The site on this Streptomyces serine/threonine protein kinase posed a problem of mixed chemistry. Its strands and loops placed valine, isoleucine and leucine side chains beside arginines, glutamates and backbone polar groups. A binder had to cover the hydrocarbon without burying charges or hydrogen-bonding groups unpaired.

Target sequence: MGTWKGAGPGSPAGDGIVNARTSKVTVTVTLHAADRGEIVGRQVSHVTEDGTGRDLGCTETLSLRETHGTSMVFEAVSSAPTAPSADVVCVRGNLYTLAKTGADTLTLGNEGSQTTGSPSRLARSS

Starting binder, a 76-residue minibinder: QEIILATGIGEEYLILIARPILYRKYGRPVSQEEVKKALRNGEVTYDELIKALEEYKDNKKVRKALKLVKKARRRQ

Computed backbone of the complex, before any changes:
Amino acid sequence: MGTWKGAGPGSPAGDGIVNARTSKVTVTVTLHAADRGEIVGRQVSHVTEDGTGRDLGCTETLSLRETHGTSMVFEAVSSAPTAPSADVVCVRGNLYTLAKTGADTLTLGNEGSQTTGSPSRLARSS
Amino acid sequence: QEIILATGIGEEYLILIARPILYRKYGRPVSQEEVKKALRNGEVTYDELIKALEEYKDNKKVRKALKLVKKARRRQ
């Protein structure tokens, strides 16, 4: 399947979910062929906290829940801090919608990430 | 009466914890706005929030949130 990456502006005014203020969010989604109910890939987030530079991102293991044409629903069956020492809460069990919207583009649905200011469009990088 | 007001926990933090609970209840992906509405309407119980937060109790912020939710439940 491949690897897709995107970047977003974070939440420089703060939001209270991950931390008060963040300045950059990157998301990498790596997918492989899978049947429904199987692990289909991973979502790695890096979230830069303003002032400290700490990575508040989460790494999620994705299972394939549903497919509908070019759209897929994934479940985050696990979620853990991307930086193991980070004081961040990574919540598992959410559902995400990803759609192929171009030859090398995935679009995350409006539920698309745990982190405010995450990218909605991901470009294939490999 | 609203969990957000009764607990004093930040709305965004409650949305993070509640979204998977609501996915299970609705059987579909849910937006942040749907979660916010569900929290205001009482569609997520204190017991459900406590159960979800217990999974992450190694985190200091989570332990603080647990105390606030349990206090609010006791007063309802």

All structures and effects described here were computed from models of the interface, not measured. In each round a script edited the incumbent, the leading design at that point, and the variant was compared with it.

## Round 1

Arg19Tyr/Tyr23Asp/Tyr56Leu/Val62Ile gave far lower predicted affinity. The variant could not be placed reliably, so only the old contacts offered clues. Binder Arg19, Tyr23 and Tyr56 had hydrogen-bonded to the target's Glu111 backbone, Glu75 and Arg92 backbone, respectively, while binder Val62 touched target Val89. Leucine cannot form such a bond, and aspartate might have repelled Glu75, but no single cause was isolated.

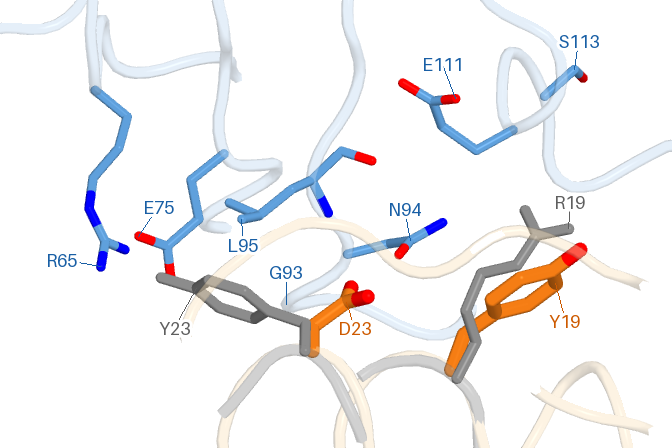
Tyr23Asp and Arg19Tyr are overlaid on the earlier pose near target Glu75, Leu95 and Glu111, with old side chains gray, new ones orange and target residues blue. These views use one predicted model apiece and draw its polar contacts as dashes; the text counts only contacts that most of the models share.

## Round 2

Predicted affinity was far lower for Leu16Phe/Arg19His/Glu55Ser/Tyr56Phe, which had no dependable binding geometry. Binder Leu16 had lain against target Val91 and Gln114. The edits also removed binder Glu55's carboxylate and Tyr56's hydroxyl, so losing their salt bridge and hydrogen bond to target Arg92 may have contributed.

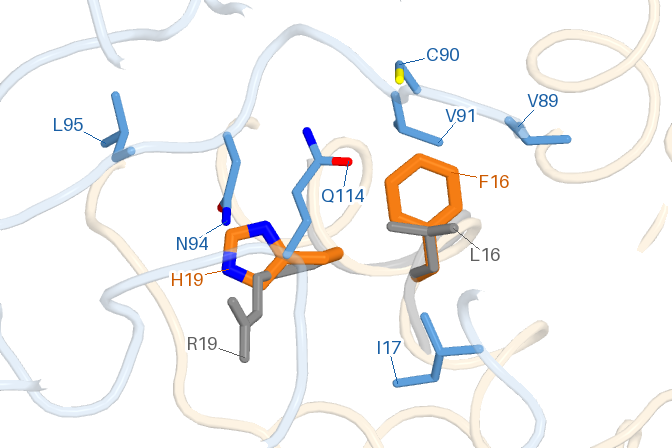
Leu16Phe and Arg19His are overlaid on the earlier pose near target Val91, Asn94 and Gln114.

## Round 3

Arg19Lys left predicted affinity essentially unchanged. The arginine had touched target Asn94 and Glu111 and bonded to the Glu111 backbone. Lysine bonded to the target's Ser113 backbone instead, and binder Tyr23 gained a bond to the backbone of target Leu95. This target loop apparently accepted another donor, but the starting design remained the incumbent.

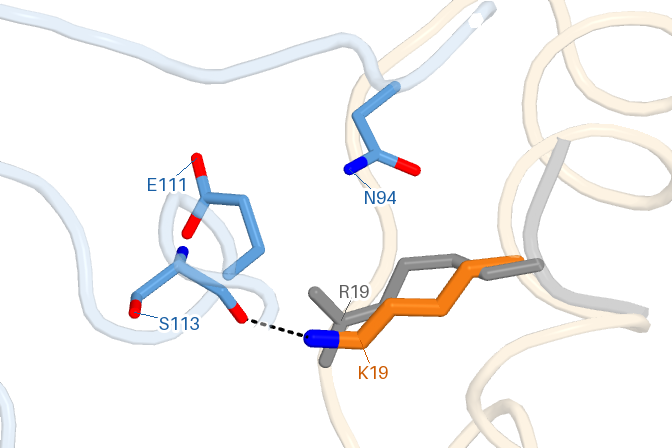
Arg19Lys is shown with target Asn94, Glu111 and Ser113.

## Round 4

With Glu12Ala/Gln32Tyr, predicted affinity stayed about level. Both original side chains had only grazed the target. Binder Ala12 now touched target Gly16, Tyr32 lay against target Glu111, and Pro29 reached target Val73. These added contacts brought no net benefit, and the pair was not kept.

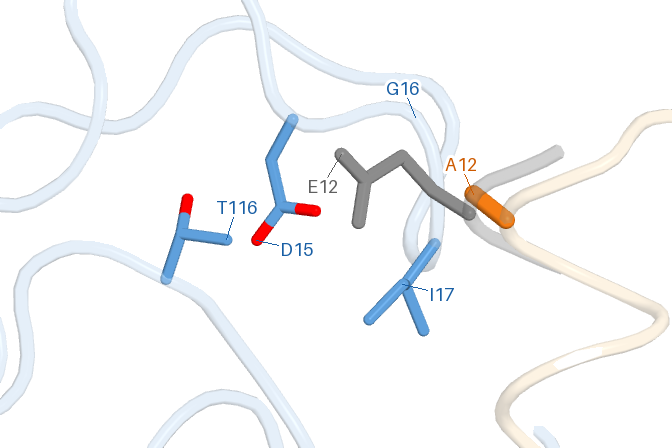
Glu12Ala is shown with target Asp15, Gly16 and Thr116.

## Round 5

Glu12Gln/Leu16Ile/Pro20Leu/Tyr23Trp lowered predicted affinity, and its placement was uncertain. Binder Pro20, in the second helix, had fitted against target Val91, Gly93 and Asn94. A compact ring suits the close approach that glycine allows, so leucine there, or tryptophan one turn along, may have crowded the strand.

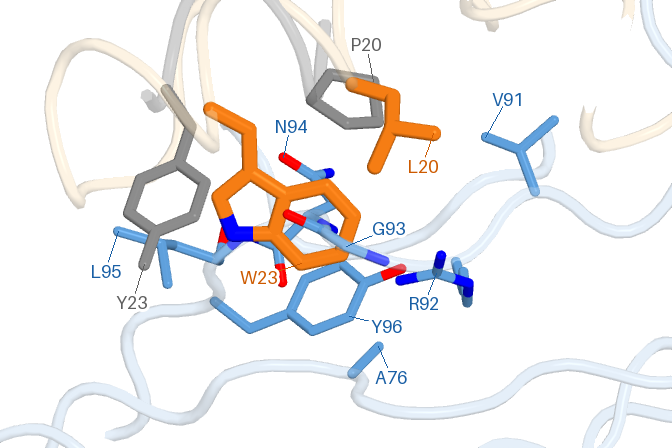
Tyr23Trp and Pro20Leu are overlaid on the earlier pose near target Val91, Gly93, Asn94 and Leu95.

## Round 6

Pro20Asn/Arg28Leu/Pro29Thr/Tyr56Leu produced a large drop in predicted affinity and no trustworthy model of the complex. Binder Arg28 had been marginal, but Pro29, in the same loop, had covered target Leu95 and Glu111. Making both proline positions polar plausibly cost nonpolar contact and rigidity, although Tyr56 was lost too.

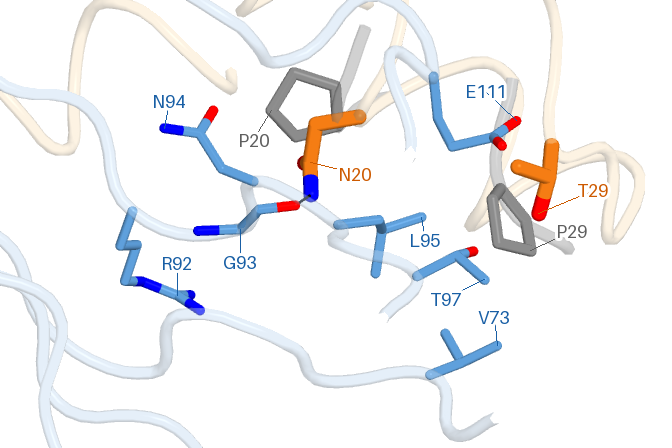
Pro20Asn and Pro29Thr are shown with target Gly93, Asn94, Leu95 and Glu111.

## Round 7

For Leu16Val/Arg19Asp/Tyr23Arg/Lys67Glu, predicted affinity was again much lower, with the binding mode unresolved. Binder Lys67 had made no stable contact, whereas the other edited residues all met the target from the second helix. Aspartate at 19 could not donate a hydrogen bond as arginine had, and may have been repelled by target Glu111.

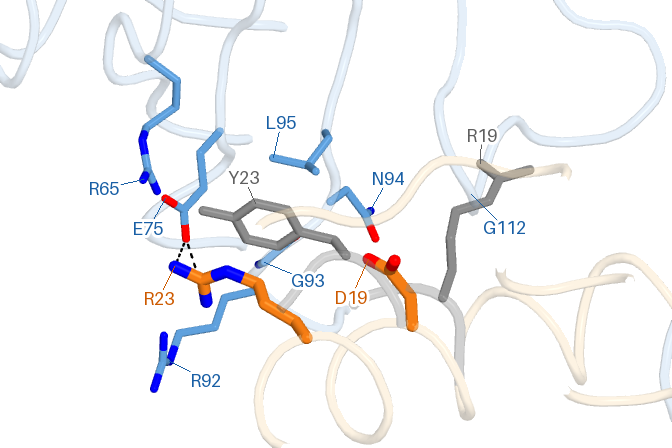
Tyr23Arg and Arg19Asp are shown with target Arg65, Glu75, Asn94 and Leu95.

## Round 8

Tyr23Gln raised predicted affinity and became the incumbent. Glutamine kept the contact with target Leu95 but gave up tyrosine's hydrogen bond to target Glu75, showing that bond to be dispensable. Binder Arg24 also no longer sat close to the like charge of target Arg92. The smaller side chain may have let the helix settle with less repulsion.

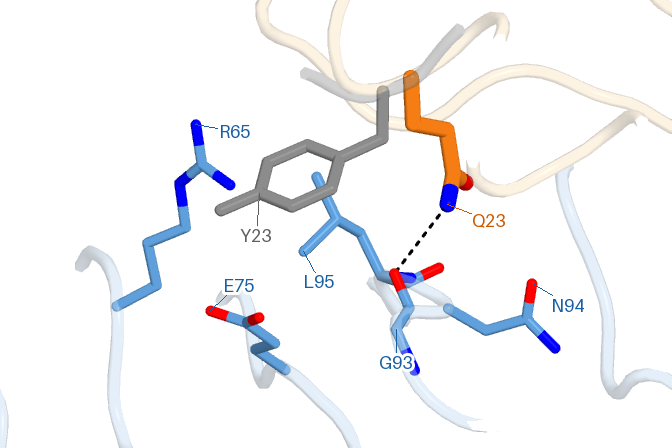
Tyr23Gln is shown with target Glu75, Asn94 and Leu95.

## Round 9

Glu12Arg made no appreciable difference to predicted affinity and was set aside. Like the incumbent's glutamate, arginine hydrogen-bonded to target Asn19, and it added contact with target Gly16. Meanwhile binder Arg24 returned near target Arg92, and Pro29 left target Glu111. An amide can partner either charge, which may explain the tolerance.

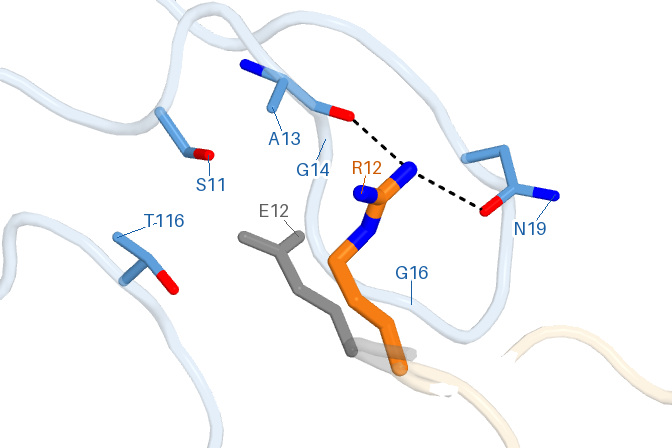
Glu12Arg is shown with target Gly16, Asn19 and Thr116.

## Round 10

Predicted affinity fell steeply with Glu12Lys/Leu16Met/Tyr56Lys/Asn59Ser, for which no reliable arrangement emerged. In the incumbent, binder Tyr56 covered target Val89 and Val91, and Asn59 hydrogen-bonded to target Asp87. Lysine at 56 would have put a positive charge on the valines and near target Arg92, one plausible cause among the edits.

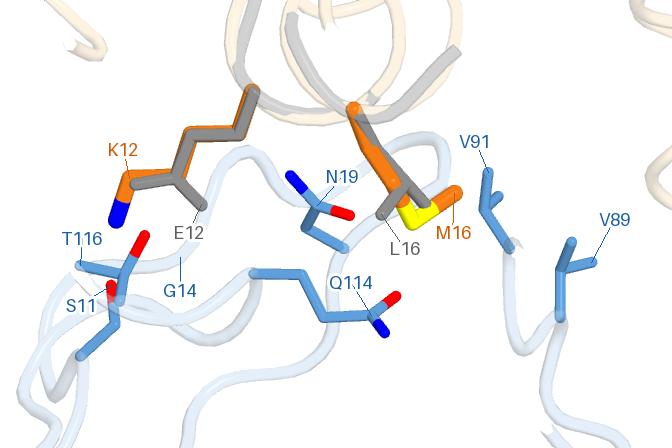
Glu12Lys and Leu16Met are overlaid on the earlier pose near target Asn19, Val91 and Gln114.

## Round 11

Val30Tyr/Tyr56Phe/Asn59Tyr/Lys64Arg had lower predicted affinity. Binder Phe56 still covered target Val89 and Val91 and added Cys90, but lacked the bond to the Arg92 backbone. Binder Tyr59 reached target Val88 while losing the bond to Asp87. Positions 30 and 64 made little or no contact, suggesting that extra nonpolar contact did not repay the lost hydrogen bonds.

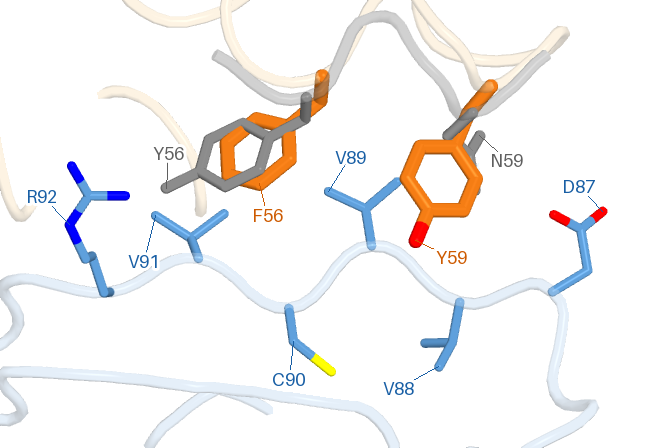
Tyr56Phe and Asn59Tyr are shown with target Asp87, Val89, Val91 and Arg92.

## Round 12

Arg19Asn held predicted affinity near the incumbent's and was not adopted. Arginine had bonded to the target backbone at Glu111, Gly112 and Ser113, whereas asparagine bonded to target Asn94 and Ser113. Binder Gln23 and Val30 formed new hydrogen bonds nearby, and Pro20 lost contact with target Gly93. Hydrogen bonding, rather than positive charge, seemed to be what position 19 supplied.

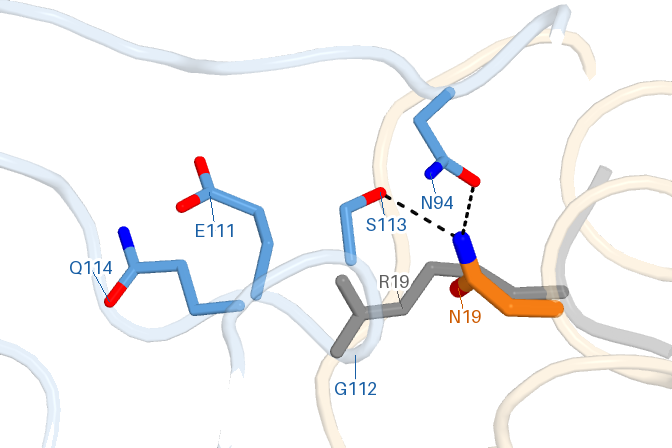
Arg19Asn is shown with target Asn94, Gly112 and Ser113.

## Round 13

Glu12Arg/Leu16Val/Pro29Ile/Ser31Thr reduced predicted affinity. Binder Val16 kept target Val91 but lost Gln114, and Ile29 kept target Leu95 but lost Val73 and Glu111. Arg12 touched target Asp15 instead of bonding to Asn19, while position 31 stayed marginal. Since Glu12Arg alone had been neutral, thinner coverage at 16 and 29 was the likelier explanation.

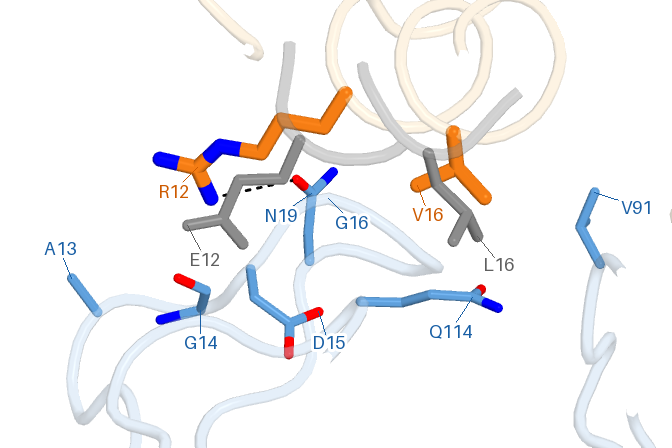
Glu12Arg and Leu16Val are shown with target Asp15, Asn19, Val91 and Gln114.

## Round 14

Predicted affinity was higher with Thr7Asn/Gln32Tyr, and both edits were carried forward. Binder position 7 made no lasting contact. Gln32, in the third helix, had merely brushed target Ser113, but Tyr32 lay against target Ile17 and Glu111 and bonded to Glu111 through its own backbone. Binder Ile15 and Glu12 gained target Ile17 and Val18, respectively, while Leu16 left target Val91 and Pro29 left Glu111.

Covering this second nonpolar patch may have helped. However, Gln32Tyr had brought no gain in round 4, on a different background, and could not be credited alone.

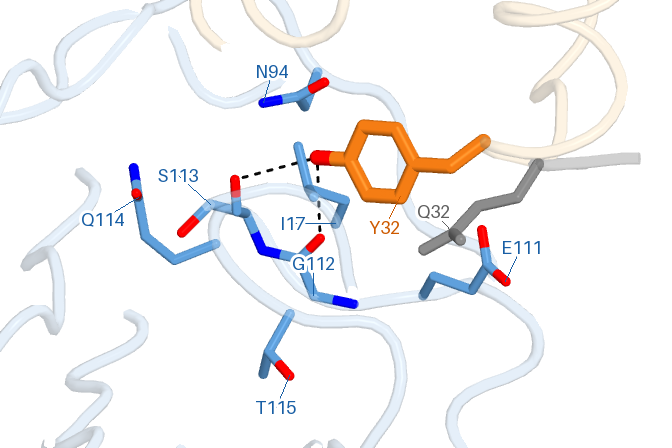
Gln32Tyr is shown with target Ile17, Glu111 and Ser113.

## Round 15

Leu16Ala lowered predicted affinity. Leucine had contacted target Ile17 and Gln114, whereas alanine touched only Val91. Binder Ile15 lost target Ile17, Pro20 lost target Val91, and Tyr32 lost its backbone bond. New hydrogen bonds from binder Arg19 and Gln23 did not compensate, suggesting that leucine's bulk supported the surrounding fit.

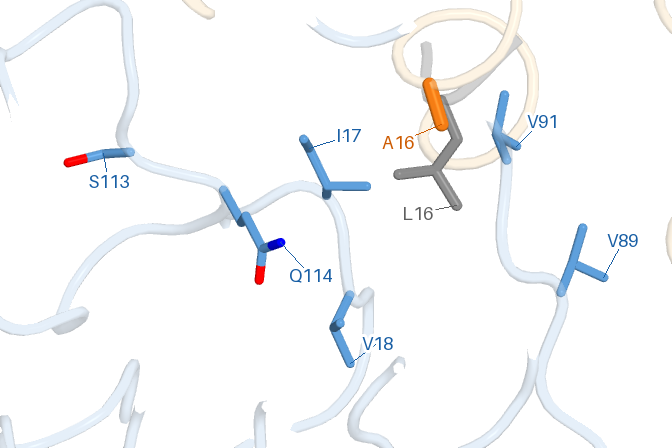
Leu16Ala is shown with target Ile17, Val91 and Gln114.

## Round 16

Gln1Asn/Glu11Ala/Glu12Arg/Gln23Ala gave higher predicted affinity and became the incumbent. Binder positions 1 and 11 had no persistent contacts. Arg12 kept target Val18 but not Asn19, and Ala23 still touched target Leu95. Binder Arg19 and Pro20 gained contact with target Asn94, and Arg24 formed a salt bridge with target Glu75, although Tyr32 lost its hold on Glu111.

A smaller residue at 23 may have allowed a closer approach, and removing acidic residues may also have mattered. The contributions could not be separated.

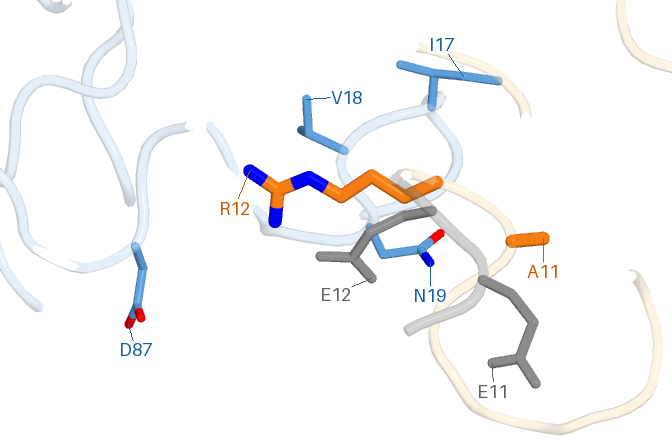
Glu12Arg and Glu11Ala are shown with target Ile17, Val18, Asn19 and Asp87.

## Round 17

Ala23Leu/Asn59Tyr left predicted affinity far lower. Binder Leu23 met target Asn94 instead of Leu95, and Pro20 lost Asn94. Binder Arg12 and Pro29 also lost target Val18 and Val73. Tyr59 kept target Val89 and added a hydrogen bond to the Val88 backbone, and Leu16 and Arg19 gained contacts as well. Added bulk at either edited position may have shifted the binder into a poorer fit.

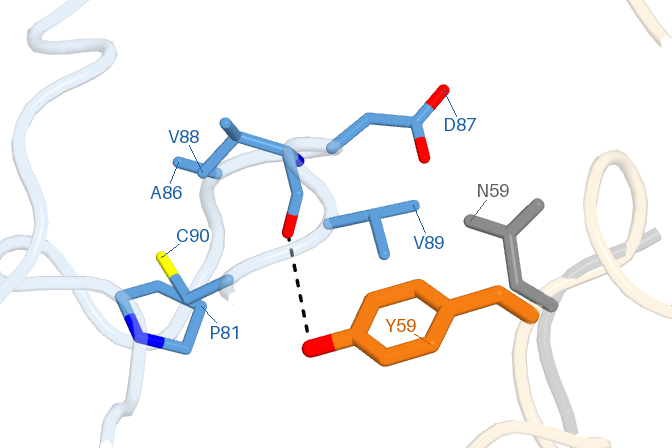
Asn59Tyr is shown with target Asp87, Val88 and Val89.

## Round 18

Predicted affinity was little changed by Leu53Phe/Arg75Gln, and the incumbent stood. Neither binder position, in the fourth and fifth helices, engaged the target consistently before or after, which fitted the result. Binder Pro29 lost contact with target Val73 at no evident cost.

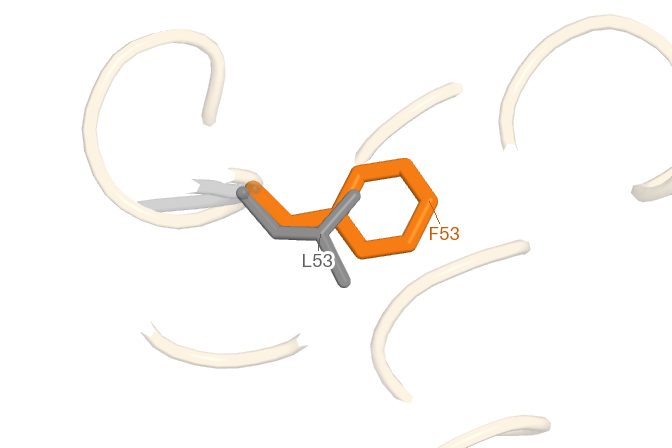
Leu53Phe is shown, with no target residue near enough to draw.

## Round 19

Ser31Ala returned about the same predicted affinity and was not retained. Both side chains rested against target Glu111 from the binder's loop, so the serine hydroxyl appeared unnecessary. A new hydrogen bond from binder Arg12 to the target's Val18 backbone brought no clear gain.

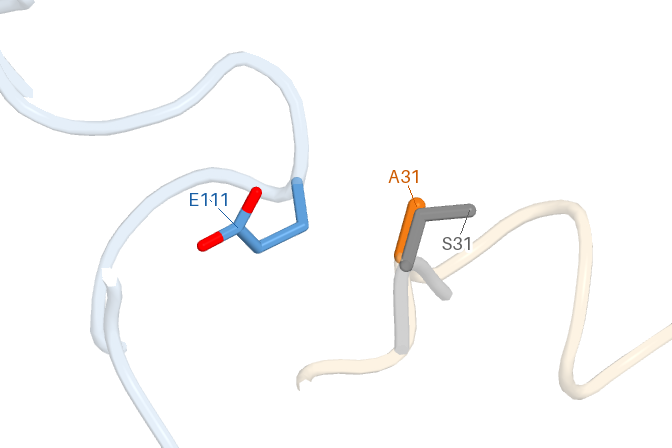
Ser31Ala is shown with target Glu111.

## Final design

The round 16 design was the best overall, with a confidently modelled interface and far higher predicted affinity than the start. Its net edits were Gln1Asn/Thr7Asn/Glu11Ala/Glu12Arg/Tyr23Ala/Gln32Tyr.

Final sequence: NEIILANGIGARYLILIARPILARKYGRPVSYEEVKKALRNGEVTYDELIKALEEYKDNKKVRKALKLVKKARRRQ

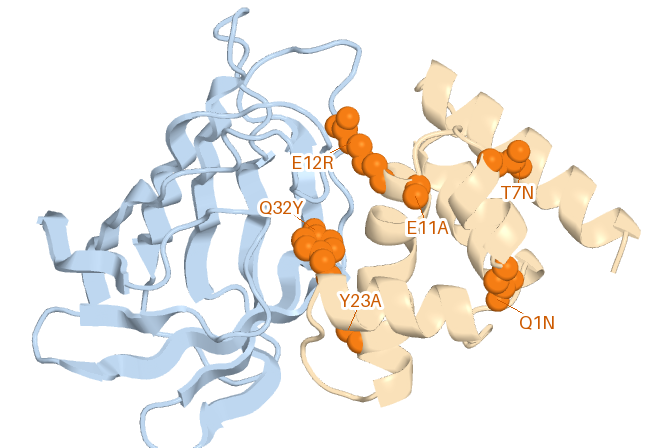
The whole final complex is shown with the target pale blue, the binder pale orange and the side chains that differ from the start as orange spheres.

## What the target wanted

The predictions favored nonpolar coverage led by the binder's second helix. Binder Ile15, Leu16 and Tyr32 gathered around target Ile17, and shortening Leu16 to alanine was costly on its own. Binder Pro20 fitted against target Val91, Gly93 and Asn94, while Pro29 covered Val73, Leu95 and Tyr96. Beside target Leu95, binder position 23 did better with glutamine than tyrosine, and the best design carried alanine.

Polar groups were favored along the edges. Binder position 19 suited a hydrogen-bond donor facing the target's Glu111–Ser113 loop, with arginine, lysine and asparagine comparable. Binder Arg24 paired with target Glu75, despite lying near Arg65, and Glu55 paired with Arg92. Binder Tyr56 combined a ring over target Val89 and Val91 with a bond to the Arg92 backbone. Positions 12 and 31 were tolerant.

The predictions argued against bulk at binder position 23, an acid at 19, tyrosine at 59, and replacing Pro20, Pro29 or Tyr56, though these warnings came mostly from combined edits. Additional contacts alone did not reliably raise predicted affinity.